A nanobody against a deazaflavin-dependent nitroreductase: substitutions at the modelled interface

The most distinctive residue of the site is a phenylalanine near the target's N-terminus, on a helix that also offers a tryptophan, methionines and arginines. The target is the deazaflavin-dependent nitroreductase of Nocardia asteroides, possibly one domain of it. The binder is a nanobody. Every structure and outcome here is computed, and any effect on binding remains an estimate until experiments confirm it.

Target sequence: MSANQSKNSHGGFSRWMQHRMNARMNRKIRGGNGTFMGMDVLILNTVGRRSGAPRQTPISWFPGDDGTYLLVASGGKNGHPDWHLNLMGHPEQATIELPGEAPRPVTPRVLTGAERATAWESITSAQPRYGKYQAKSEHEYAVVSLSAR

Starting nanobody: QVQLQESGGGLVQAGGSLRLSCAASGRTSSIKIMGWFRKAPGKEREFVAAILLAFDEIYYADSVKGRFAFSRDNAKNTVYLQMNSLKPEDTAVYYCVAITFLPSFTIREEDFDYWGQGTQVTVSS

Modelled complex:
Amino acid sequence: MSANQSKNSHGGFSRWMQHRMNARMNRKIRGGNGTFMGMDVLILNTVGRRSGAPRQTPISWFPGDDGTYLLVASGGKNGHPDWHLNLMGHPEQATIELPGEAPRPVTPRVLTGAERATAWESITSAQPRYGKYQAKSEHEYAVVSLSAR
Amino acid sequence: QVQLQESGGGLVQAGGSLRLSCAASGRTSSIKIMGWFRKAPGKEREFVAAILLAFDEIYYADSVKGRFAFSRDNAKNTVYLQMNSLKPEDTAVYYCVAITFLPSFTIREEDFDYWGQGTQVTVSS
């Protein structure tokens, strides 16, 4: 951990704004609107890694091999967003909601090695801004594949 | 590259009104979110209001909701903050802010990559 990395303001803006935007976005997705700024979005349902409480997170996704959904774990404290930690802490309880559809169970898998490299190339070809975002980050973003069960 | 220029600050008595403006220039088509933060002496910076341009949706901090009105002029790349029913606790330097690079739906304060120089608003009792 960098000695100069301050905790960013966990103050009212990030938490408050995120809560309100997530709720609004989840309503739009459940109503059948699954596009945000030209990217496909879904709702990822997890349980809190420590609390067990339900969490509903709108996330952009990219198509993977064999009908899987690829998620990029960008942002978050210490390089890991909460949804990623929750997903990996209780993977058996993960579901996704595609626009207007009921929740469906998924099995997450963190991609590594050549598989991650291929997925990352595909993601950054589709959205070059992810390359720029990664360049500003001190941590390599995890790429998570979700397979329907 | 984006430049943000605020105007409209000043001294006003409690209960009064001010209208802040923020004009954006440069690569304005890259802007995804525009908004306002404020910094009062002895307090951390706090969010005031912002617009998510893709949805044309406006978000307010609870402390200003119902008193402040956010609007924009698309043709001029300018946003406005109409501040009504001002209170002494609204005294702060107000900063126009923008996000031009938003790779996820998660928005953090550090994602605001452009900040204006700030304009002082002083509300006297």

The phenylalanine is Phe13, and its helix carries Trp16, Met17, Arg20, Met21 and Arg24. Beside it lie a loop with Phe36, Met37 and Met39, strand residues Val41, Ile59 and Ser60, and a glycine-containing loop, Ser74 to Gly76. A further helix presents Arg129, Tyr130 and Tyr133. The surface is therefore largely apolar and aromatic, with positive charge at its edges. Both chains are numbered sequentially. The starting nanobody, the first baseline, has no dependable modelled placement on this surface.

1. The first candidate carries two CDR3 substitutions, arginine in place of Pro103 and tyrosine in place of Phe105. The pair ranks worse than the baseline, which stands. Arginine brings length and positive charge, while tyrosine adds a hydroxyl to an aromatic ring. Neither the old nor the new residues are reliably placed against the target, so the contacts do not explain the drop, and the two effects cannot be separated.

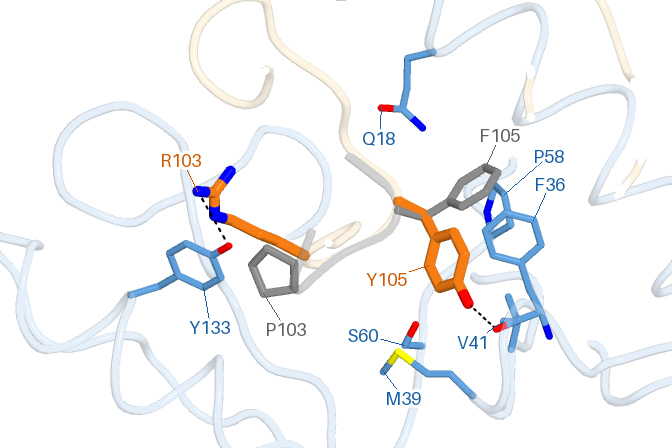
Close-up of arginine in place of Pro103 and tyrosine in place of Phe105, near the target's Phe36, Val41 and Tyr133, with old side chains gray, new ones orange and target residues blue. In every panel, a dashed line is a polar contact in that particular model; some don't hold up in repeat predictions, and the text doesn't count them.

2. Asparagine in place of Phe101 and isoleucine in place of Asp111, both in CDR3, make up the next candidate. Together they are predicted to be damaging, and the baseline is kept. One change removes an aromatic ring and the other a negative charge. Again no trustworthy contacts exist before or after, so the cause stays open.

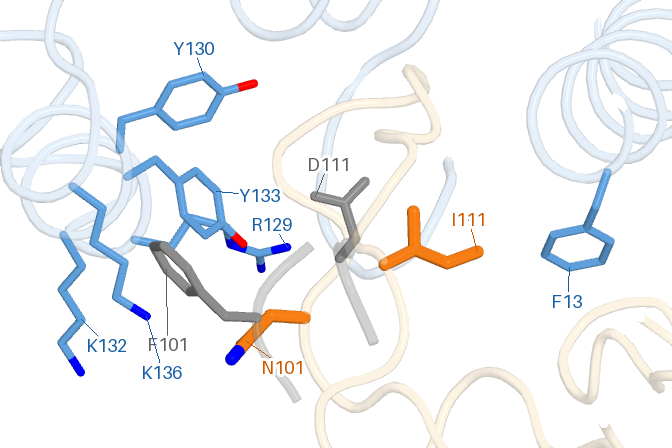
Close-up of asparagine in place of Phe101 and isoleucine in place of Asp111, with Phe13, Arg129, Tyr130 and Tyr133 of the target.

3. This candidate has isoleucine in place of Thr106 and glutamate in place of Asp111, again in CDR3. The pair is predicted to be advantageous and becomes the baseline. Where the earlier model showed no dependable contacts, Ile106 now lies against the target's Gly75 and Pro81, and Glu111 grazes Gly75. The larger apolar side chain at 106 may suit this patch, although the glutamate changed with it and the gain belongs to the pair.

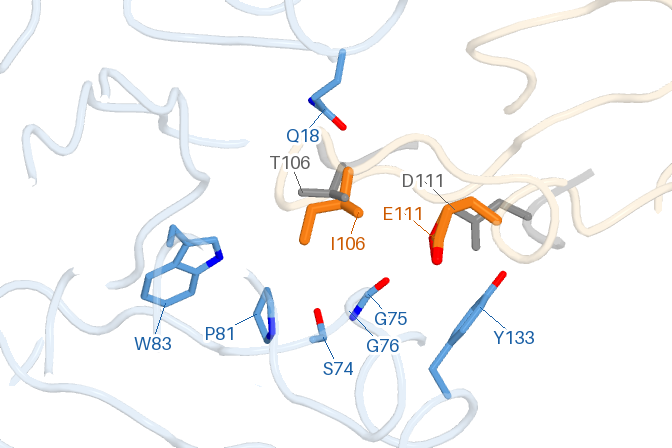
Close-up of isoleucine in place of Thr106 and glutamate in place of Asp111, with Ser74, Gly75, Gly76 and Pro81 of the target.

4. Leucine in place of Ser104 is combined with tyrosine in place of Glu110, both in CDR3. The pair is predicted to be tolerated, ranking about level, and the baseline is not replaced. The Ser104 side chain had hydrogen-bonded to the backbone of the target's Ser74. Leu104 instead lies against Phe36, Val41, Ile59 and Ser60, and its backbone bonds to Gln18. Position 110 has no steady contact either way. The pose shifts, and binder residues Ala54, Tyr59 and Thr100 lose contacts, which may offset the new apolar packing.

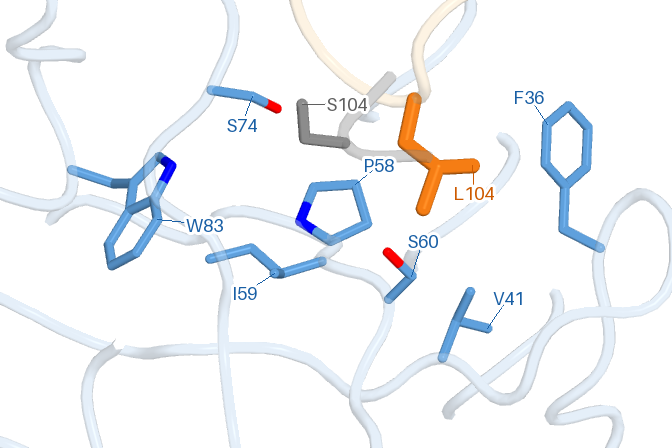
Close-up of leucine in place of Ser104, with Phe36, Val41, Ile59 and Ser74 of the target.

5. The candidate here pairs isoleucine in place of Leu102 with arginine in place of Ser104. It ranks worse, and the baseline stands. Leu102 had made only a marginal contact with the target's Met39, whereas the Ser104 side chain held the backbone of Ser74. Neither replacement is dependably placed. Arginine is much larger than serine and charged, which may not fit where serine sat, but the paired change leaves this unproven.

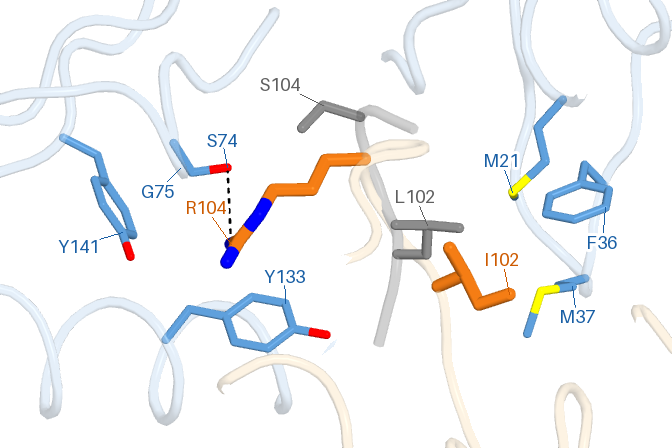
Close-up of isoleucine in place of Leu102 and arginine in place of Ser104, with Phe36, Met37, Ser74 and Tyr133 of the target.

6. In CDR2, leucine takes the place of Glu57. The substitution is predicted to be strongly advantageous, and the candidate becomes the baseline. Glu57 had formed a salt bridge with the target's Arg24. Leu57 gives that up but lies against Trp16, Met17, Arg20 and Arg24. The pose also shifts, bringing the binder's Ile33 and Ala50 to Phe13 and Leu52 to Met17. A plausible reading is that an apolar side chain suits this helix better than a single charge pair does.

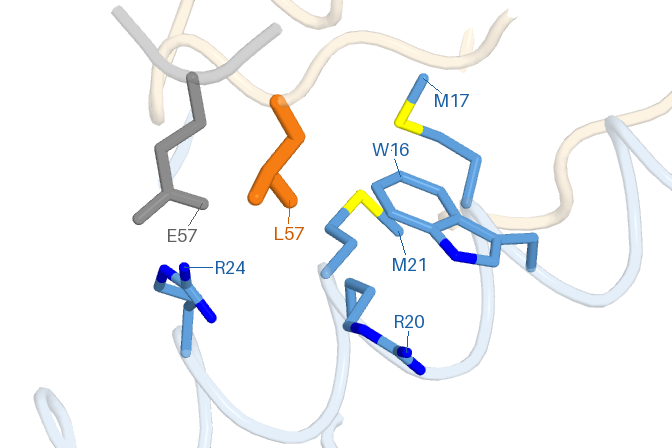
Close-up of leucine in place of Glu57, with Trp16, Met17, Arg20 and Arg24 of the target.

7. This candidate has valine in place of Phe101 in CDR3. It ranks far worse, so the baseline is retained. Phe101 had rested against the target's Arg129 and Tyr133, and the valine has no dependable placement. Valine is smaller and lacks the aromatic ring, which probably leaves those two residues poorly covered.

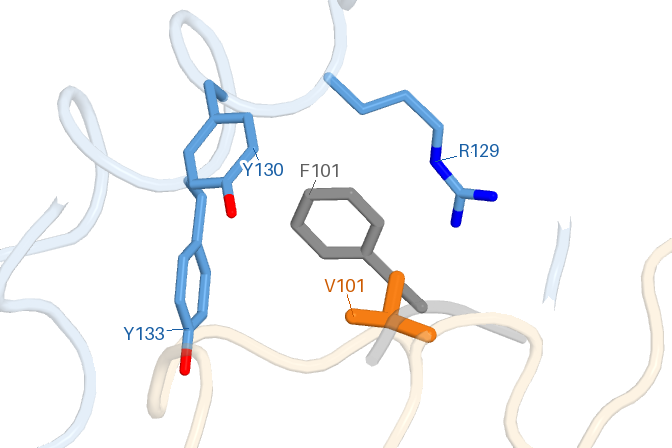
Close-up of valine in place of Phe101, the variant laid onto the earlier design's pose, with Arg129, Tyr130 and Tyr133 of the target.

8. Serine in place of Ile106, in CDR3, is the next substitution. It is predicted to be severely damaging, and the baseline holds. Ile106 had lain against the target's Gly75; the serine shows no reliable contact. Serine is small and polar, so it probably cannot replace the apolar surface that isoleucine offers.

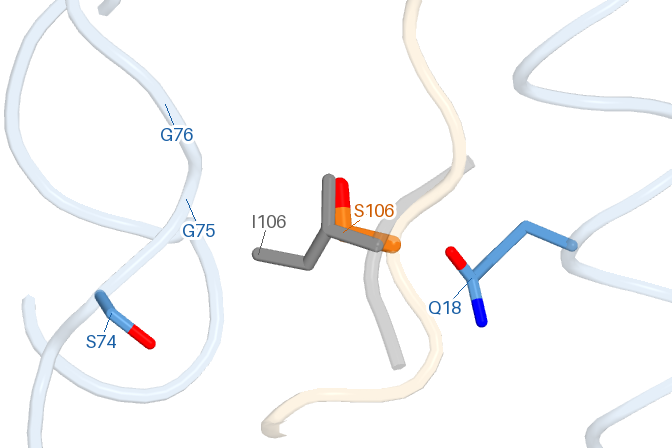
Close-up of serine in place of Ile106, with Gln18, Ser74, Gly75 and Gly76 of the target.

9. Isoleucine in place of Tyr59, in CDR2, is joined by proline in place of Phe105, in CDR3. The candidate ranks far below the baseline, which is unchanged. Tyr59 had covered the target's Gly12, Phe13 and Trp16. Phe105 had reached a broad pocket of Met25, Phe36, Met37, Met39, Val41, Ile59 and Ser60, with its backbone bonded to Gln18. Neither new residue is dependably placed. Both substitutions remove an aromatic ring, a likely cost, though its division between them is unknown.

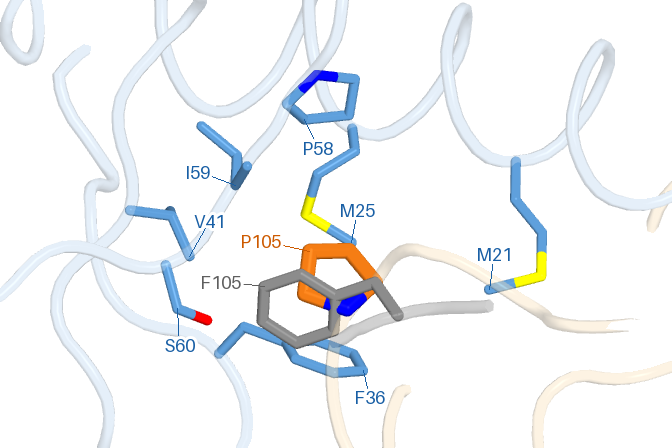
Close-up of proline in place of Phe105, with Phe36, Val41, Ile59 and Ser60 of the target.

10. Phenylalanine in place of Leu57, in CDR2, comes with valine in place of Ile106, in CDR3. The pair is predicted to be severely damaging, leaving the baseline in place. Phe57 touches the target's Arg24 and Lys28 but no longer Trp16, Met17 or Arg20. Val106 loses Gly75, while its backbone bonds to Gln18. The pose shifts, and Ile33, Ala50 and Leu52 lose their contacts with Phe13 and Met17. The bulkier ring may not fit where leucine sat, but the valine could share the blame.

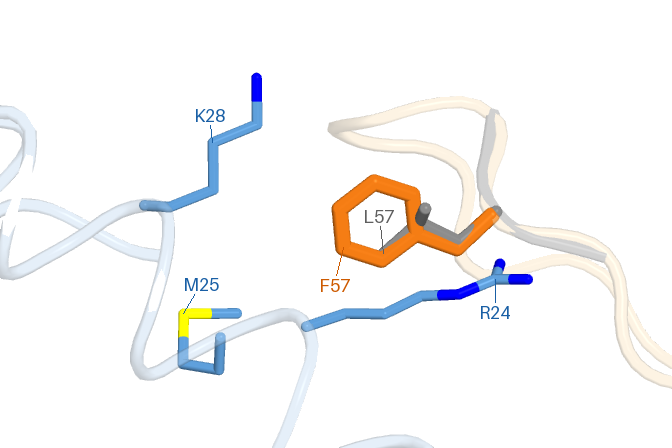
Close-up of phenylalanine in place of Leu57, the old binder laid onto the new pose, with Arg24, Met25 and Lys28 of the target.

11. Here serine stands in place of Leu57. The candidate ranks far worse, and the baseline remains. Leucine's contacts with the target's Trp16, Met17, Arg20 and Arg24 have no dependable counterpart. A small, polar side chain probably offers too little apolar surface to this helix.

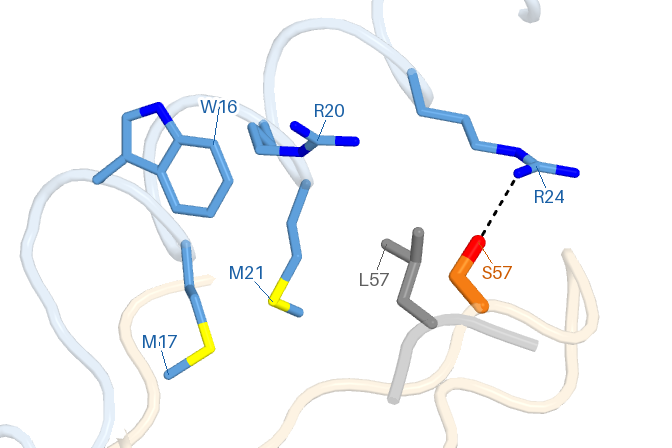
Close-up of serine in place of Leu57, with Trp16, Met17, Arg20 and Arg24 of the target.

12. Leucine in place of Ile107, in CDR3, is tested alone. The substitution is predicted to be severely damaging, and the baseline stays. Ile107 had lain against the target's Phe13, Met17 and Met21, its backbone bonded to Ser14 and Gln18. Leu107 keeps only the backbone bond to Gln18, and nearby CDR contacts with Phe13, Trp16 and Met21 also disappear. Leucine has the same atoms but branches differently, so the site appears sensitive to shape as well as polarity.

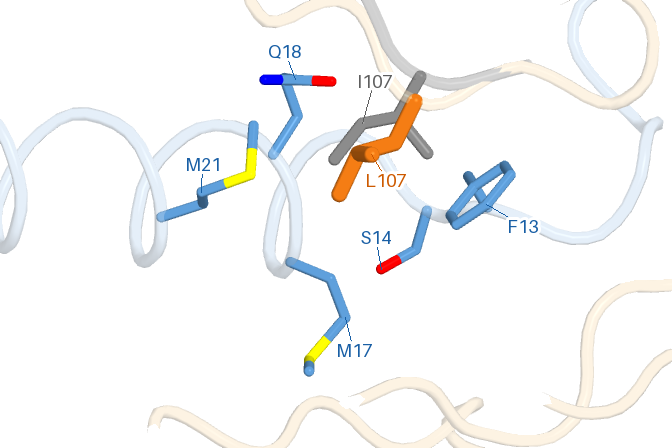
Close-up of leucine in place of Ile107, with Phe13, Ser14, Met17 and Gln18 of the target.

13. Two CDR3 substitutions meet in this candidate: leucine in place of Phe105 and tyrosine in place of Phe112. It ranks far worse than the baseline, which stands. Phe105 had filled the pocket around the target's Phe36, Val41 and Ile59, and Phe112 had touched Phe13. Neither replacement is reliably placed. Leucine keeps apolar character but loses the ring, a possible reason for the drop, while the added hydroxyl at 112 may also contribute.

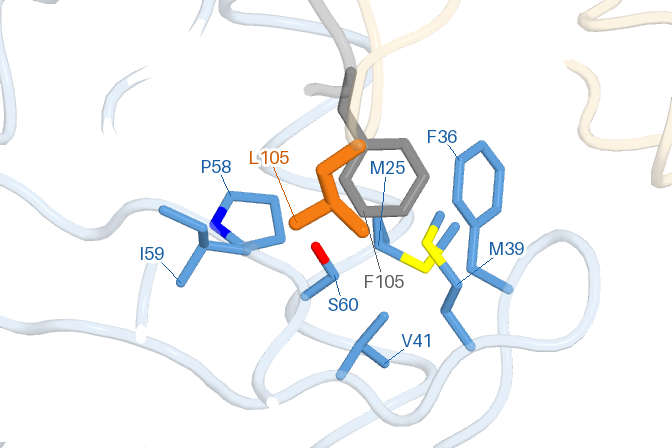
Close-up of leucine in place of Phe105, with Phe36, Val41, Ile59 and Ser60 of the target.

14. Aspartate now replaces Leu57 in CDR2. This is predicted to be severely damaging, so the baseline is kept. The contacts with the target's Trp16, Met17, Arg20 and Arg24 are no longer dependable. Although arginines lie nearby, a short charged side chain probably cannot supply the apolar contact that leucine gives.

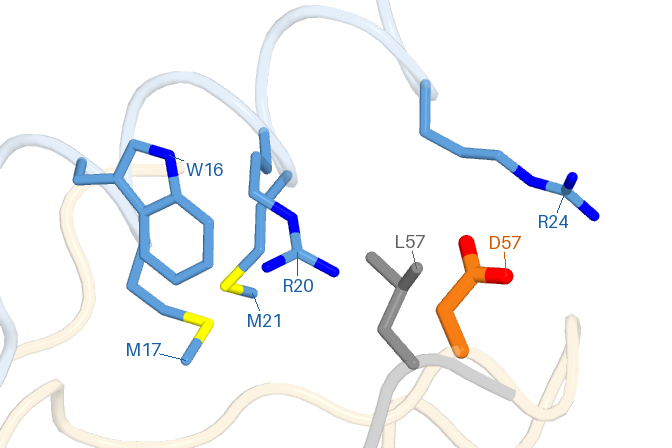
Close-up of aspartate in place of Leu57, with Trp16, Met17, Arg20 and Arg24 of the target.

15. In CDR3, tyrosine in place of Pro103 accompanies histidine in place of Arg108. The candidate ranks far worse, and the baseline holds. Pro103 had lain against the target's Tyr130 and Tyr133, with its backbone bonded to Tyr130, while the Arg108 side chain had bonded to the backbone of Gly75. Neither new residue has a trustworthy placement. Tyrosine is much bulkier than proline, which may disturb the fit, but the histidine cannot be excluded as a cause.

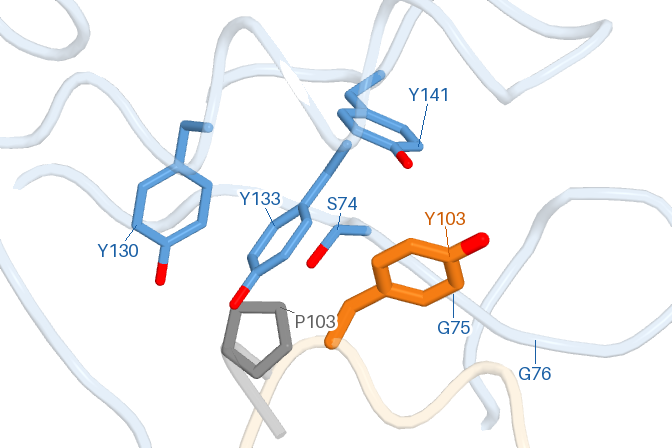
Close-up of tyrosine in place of Pro103, with Ser74, Gly75, Tyr130 and Tyr133 of the target.

16. This candidate carries leucine in place of Tyr59 in CDR2. It is predicted to be severely damaging, and the baseline does not change. Tyr59 had covered the target's Gly12, Phe13 and Trp16; Leu59 meets Arg20 instead. Binder residues Ile33, Leu52 and Ala54 also lose contacts, despite small gains elsewhere. Losing the aromatic ring beside Phe13 and Trp16 is the likely cost.

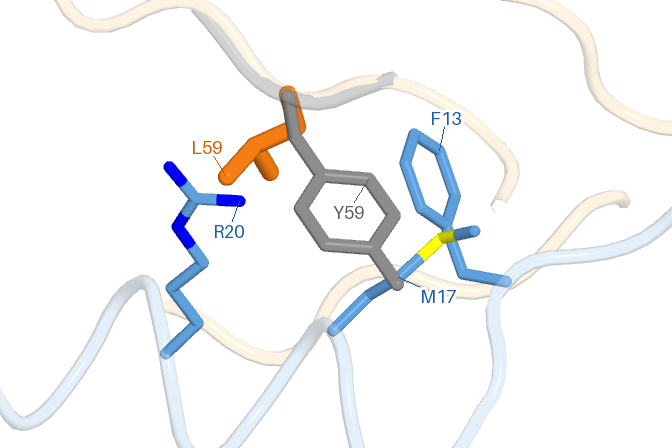
Close-up of leucine in place of Tyr59, the old binder laid onto the new pose, with Phe13, Met17 and Arg20 of the target.

17. Tyrosine in place of Ile106 and aspartate in place of Ile107 sit side by side in CDR3. The pair ranks far worse, and the baseline is retained. Ile106 had touched the target's Gly75, and Ile107 had lain against Phe13, Met17 and Met21. Neither replacement is dependably placed. A negative charge at 107 is a poor match for those apolar residues, though the tyrosine may matter too.

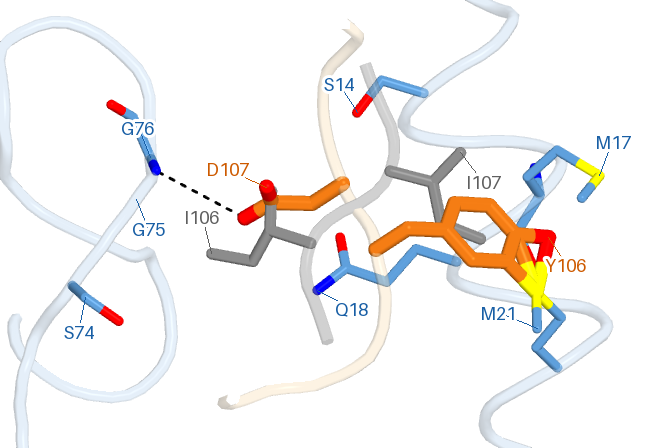
Close-up of tyrosine in place of Ile106 and aspartate in place of Ile107, with Met17, Met21, Ser74 and Gly75 of the target.

18. Phenylalanine in place of Lys32, in CDR1, is combined with valine in place of Phe101, in CDR3. The pair is predicted to be advantageous, and the candidate becomes the baseline. Lys32 had rested against the target's Met37; Phe32 lies against Met21 and Phe36. Val101 leaves Arg129 and Tyr133 for Met37 and Met39, while the neighbouring Leu102 takes up Tyr133. The same valine was severely damaging beside Lys32, so its value appears to depend on its partner, perhaps because Phe32 adds aromatic surface to this apolar patch.

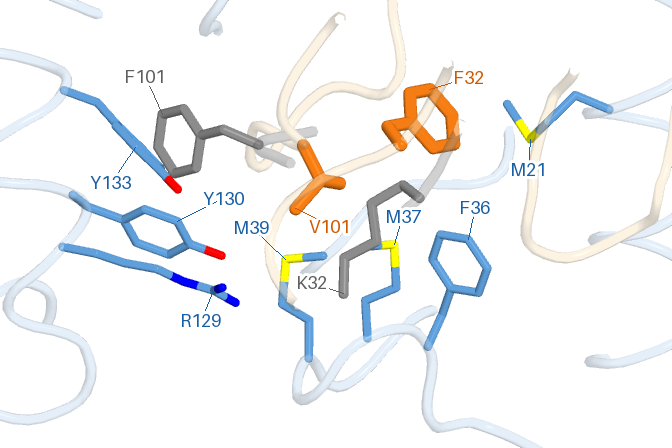
Close-up of phenylalanine in place of Lys32 and valine in place of Phe101, with Met21, Phe36, Met37 and Tyr133 of the target.

This last baseline is the best design overall. It ranks far better than the starting nanobody, and its modelled interface is confidently placed.

Best design: QVQLQESGGGLVQAGGSLRLSCAASGRTSSIFIMGWFRKAPGKEREFVAAILLAFDLIYYADSVKGRFAFSRDNAKNTVYLQMNSLKPEDTAVYYCVAITVLPSFIIREEEFDYWGQGTQVTVSS

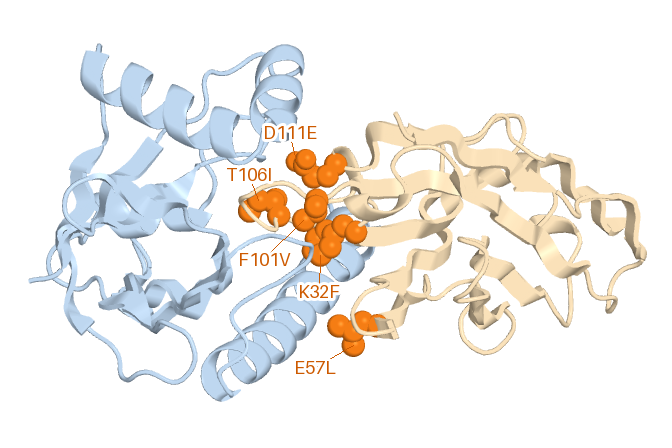
The whole final complex, with the target pale blue, the binder pale orange and the side chains that differ from the start shown as orange spheres.

What this target wants from a binder, as far as the predictions favor anything, is a mostly apolar surface with a few well-placed polar contacts. At 57, facing Trp16, Met17 and the arginines, they favor leucine: glutamate, serine and aspartate all rank far lower, and phenylalanine does too, though alongside another change. At 59, tyrosine covers Phe13 and Trp16, and leucine alone is a poor substitute. At 107, isoleucine suits Phe13 and Met17, and even leucine ranks far worse.

At 106, a medium-sized apolar side chain near Gly75 and Pro81 seems best, since serine alone is severely damaging. Phenylalanine at 105 fills the pocket around Phe36, Val41 and Ile59; tyrosine, proline and leucine all accompany losses there, but never alone. Proline at 103 is supported with the same doubt. At 104, serine bonds to the Ser74 backbone. Leucine appears tolerated, while arginine is doubtful.

Positions 32 and 101 should be considered together: valine at 101 is favored with phenylalanine at 32, not with lysine. Overall, the predictions advise against putting small polar or acidic side chains against the Phe13 helix, or giving up aromatic rings where they cover Phe13 and Trp16.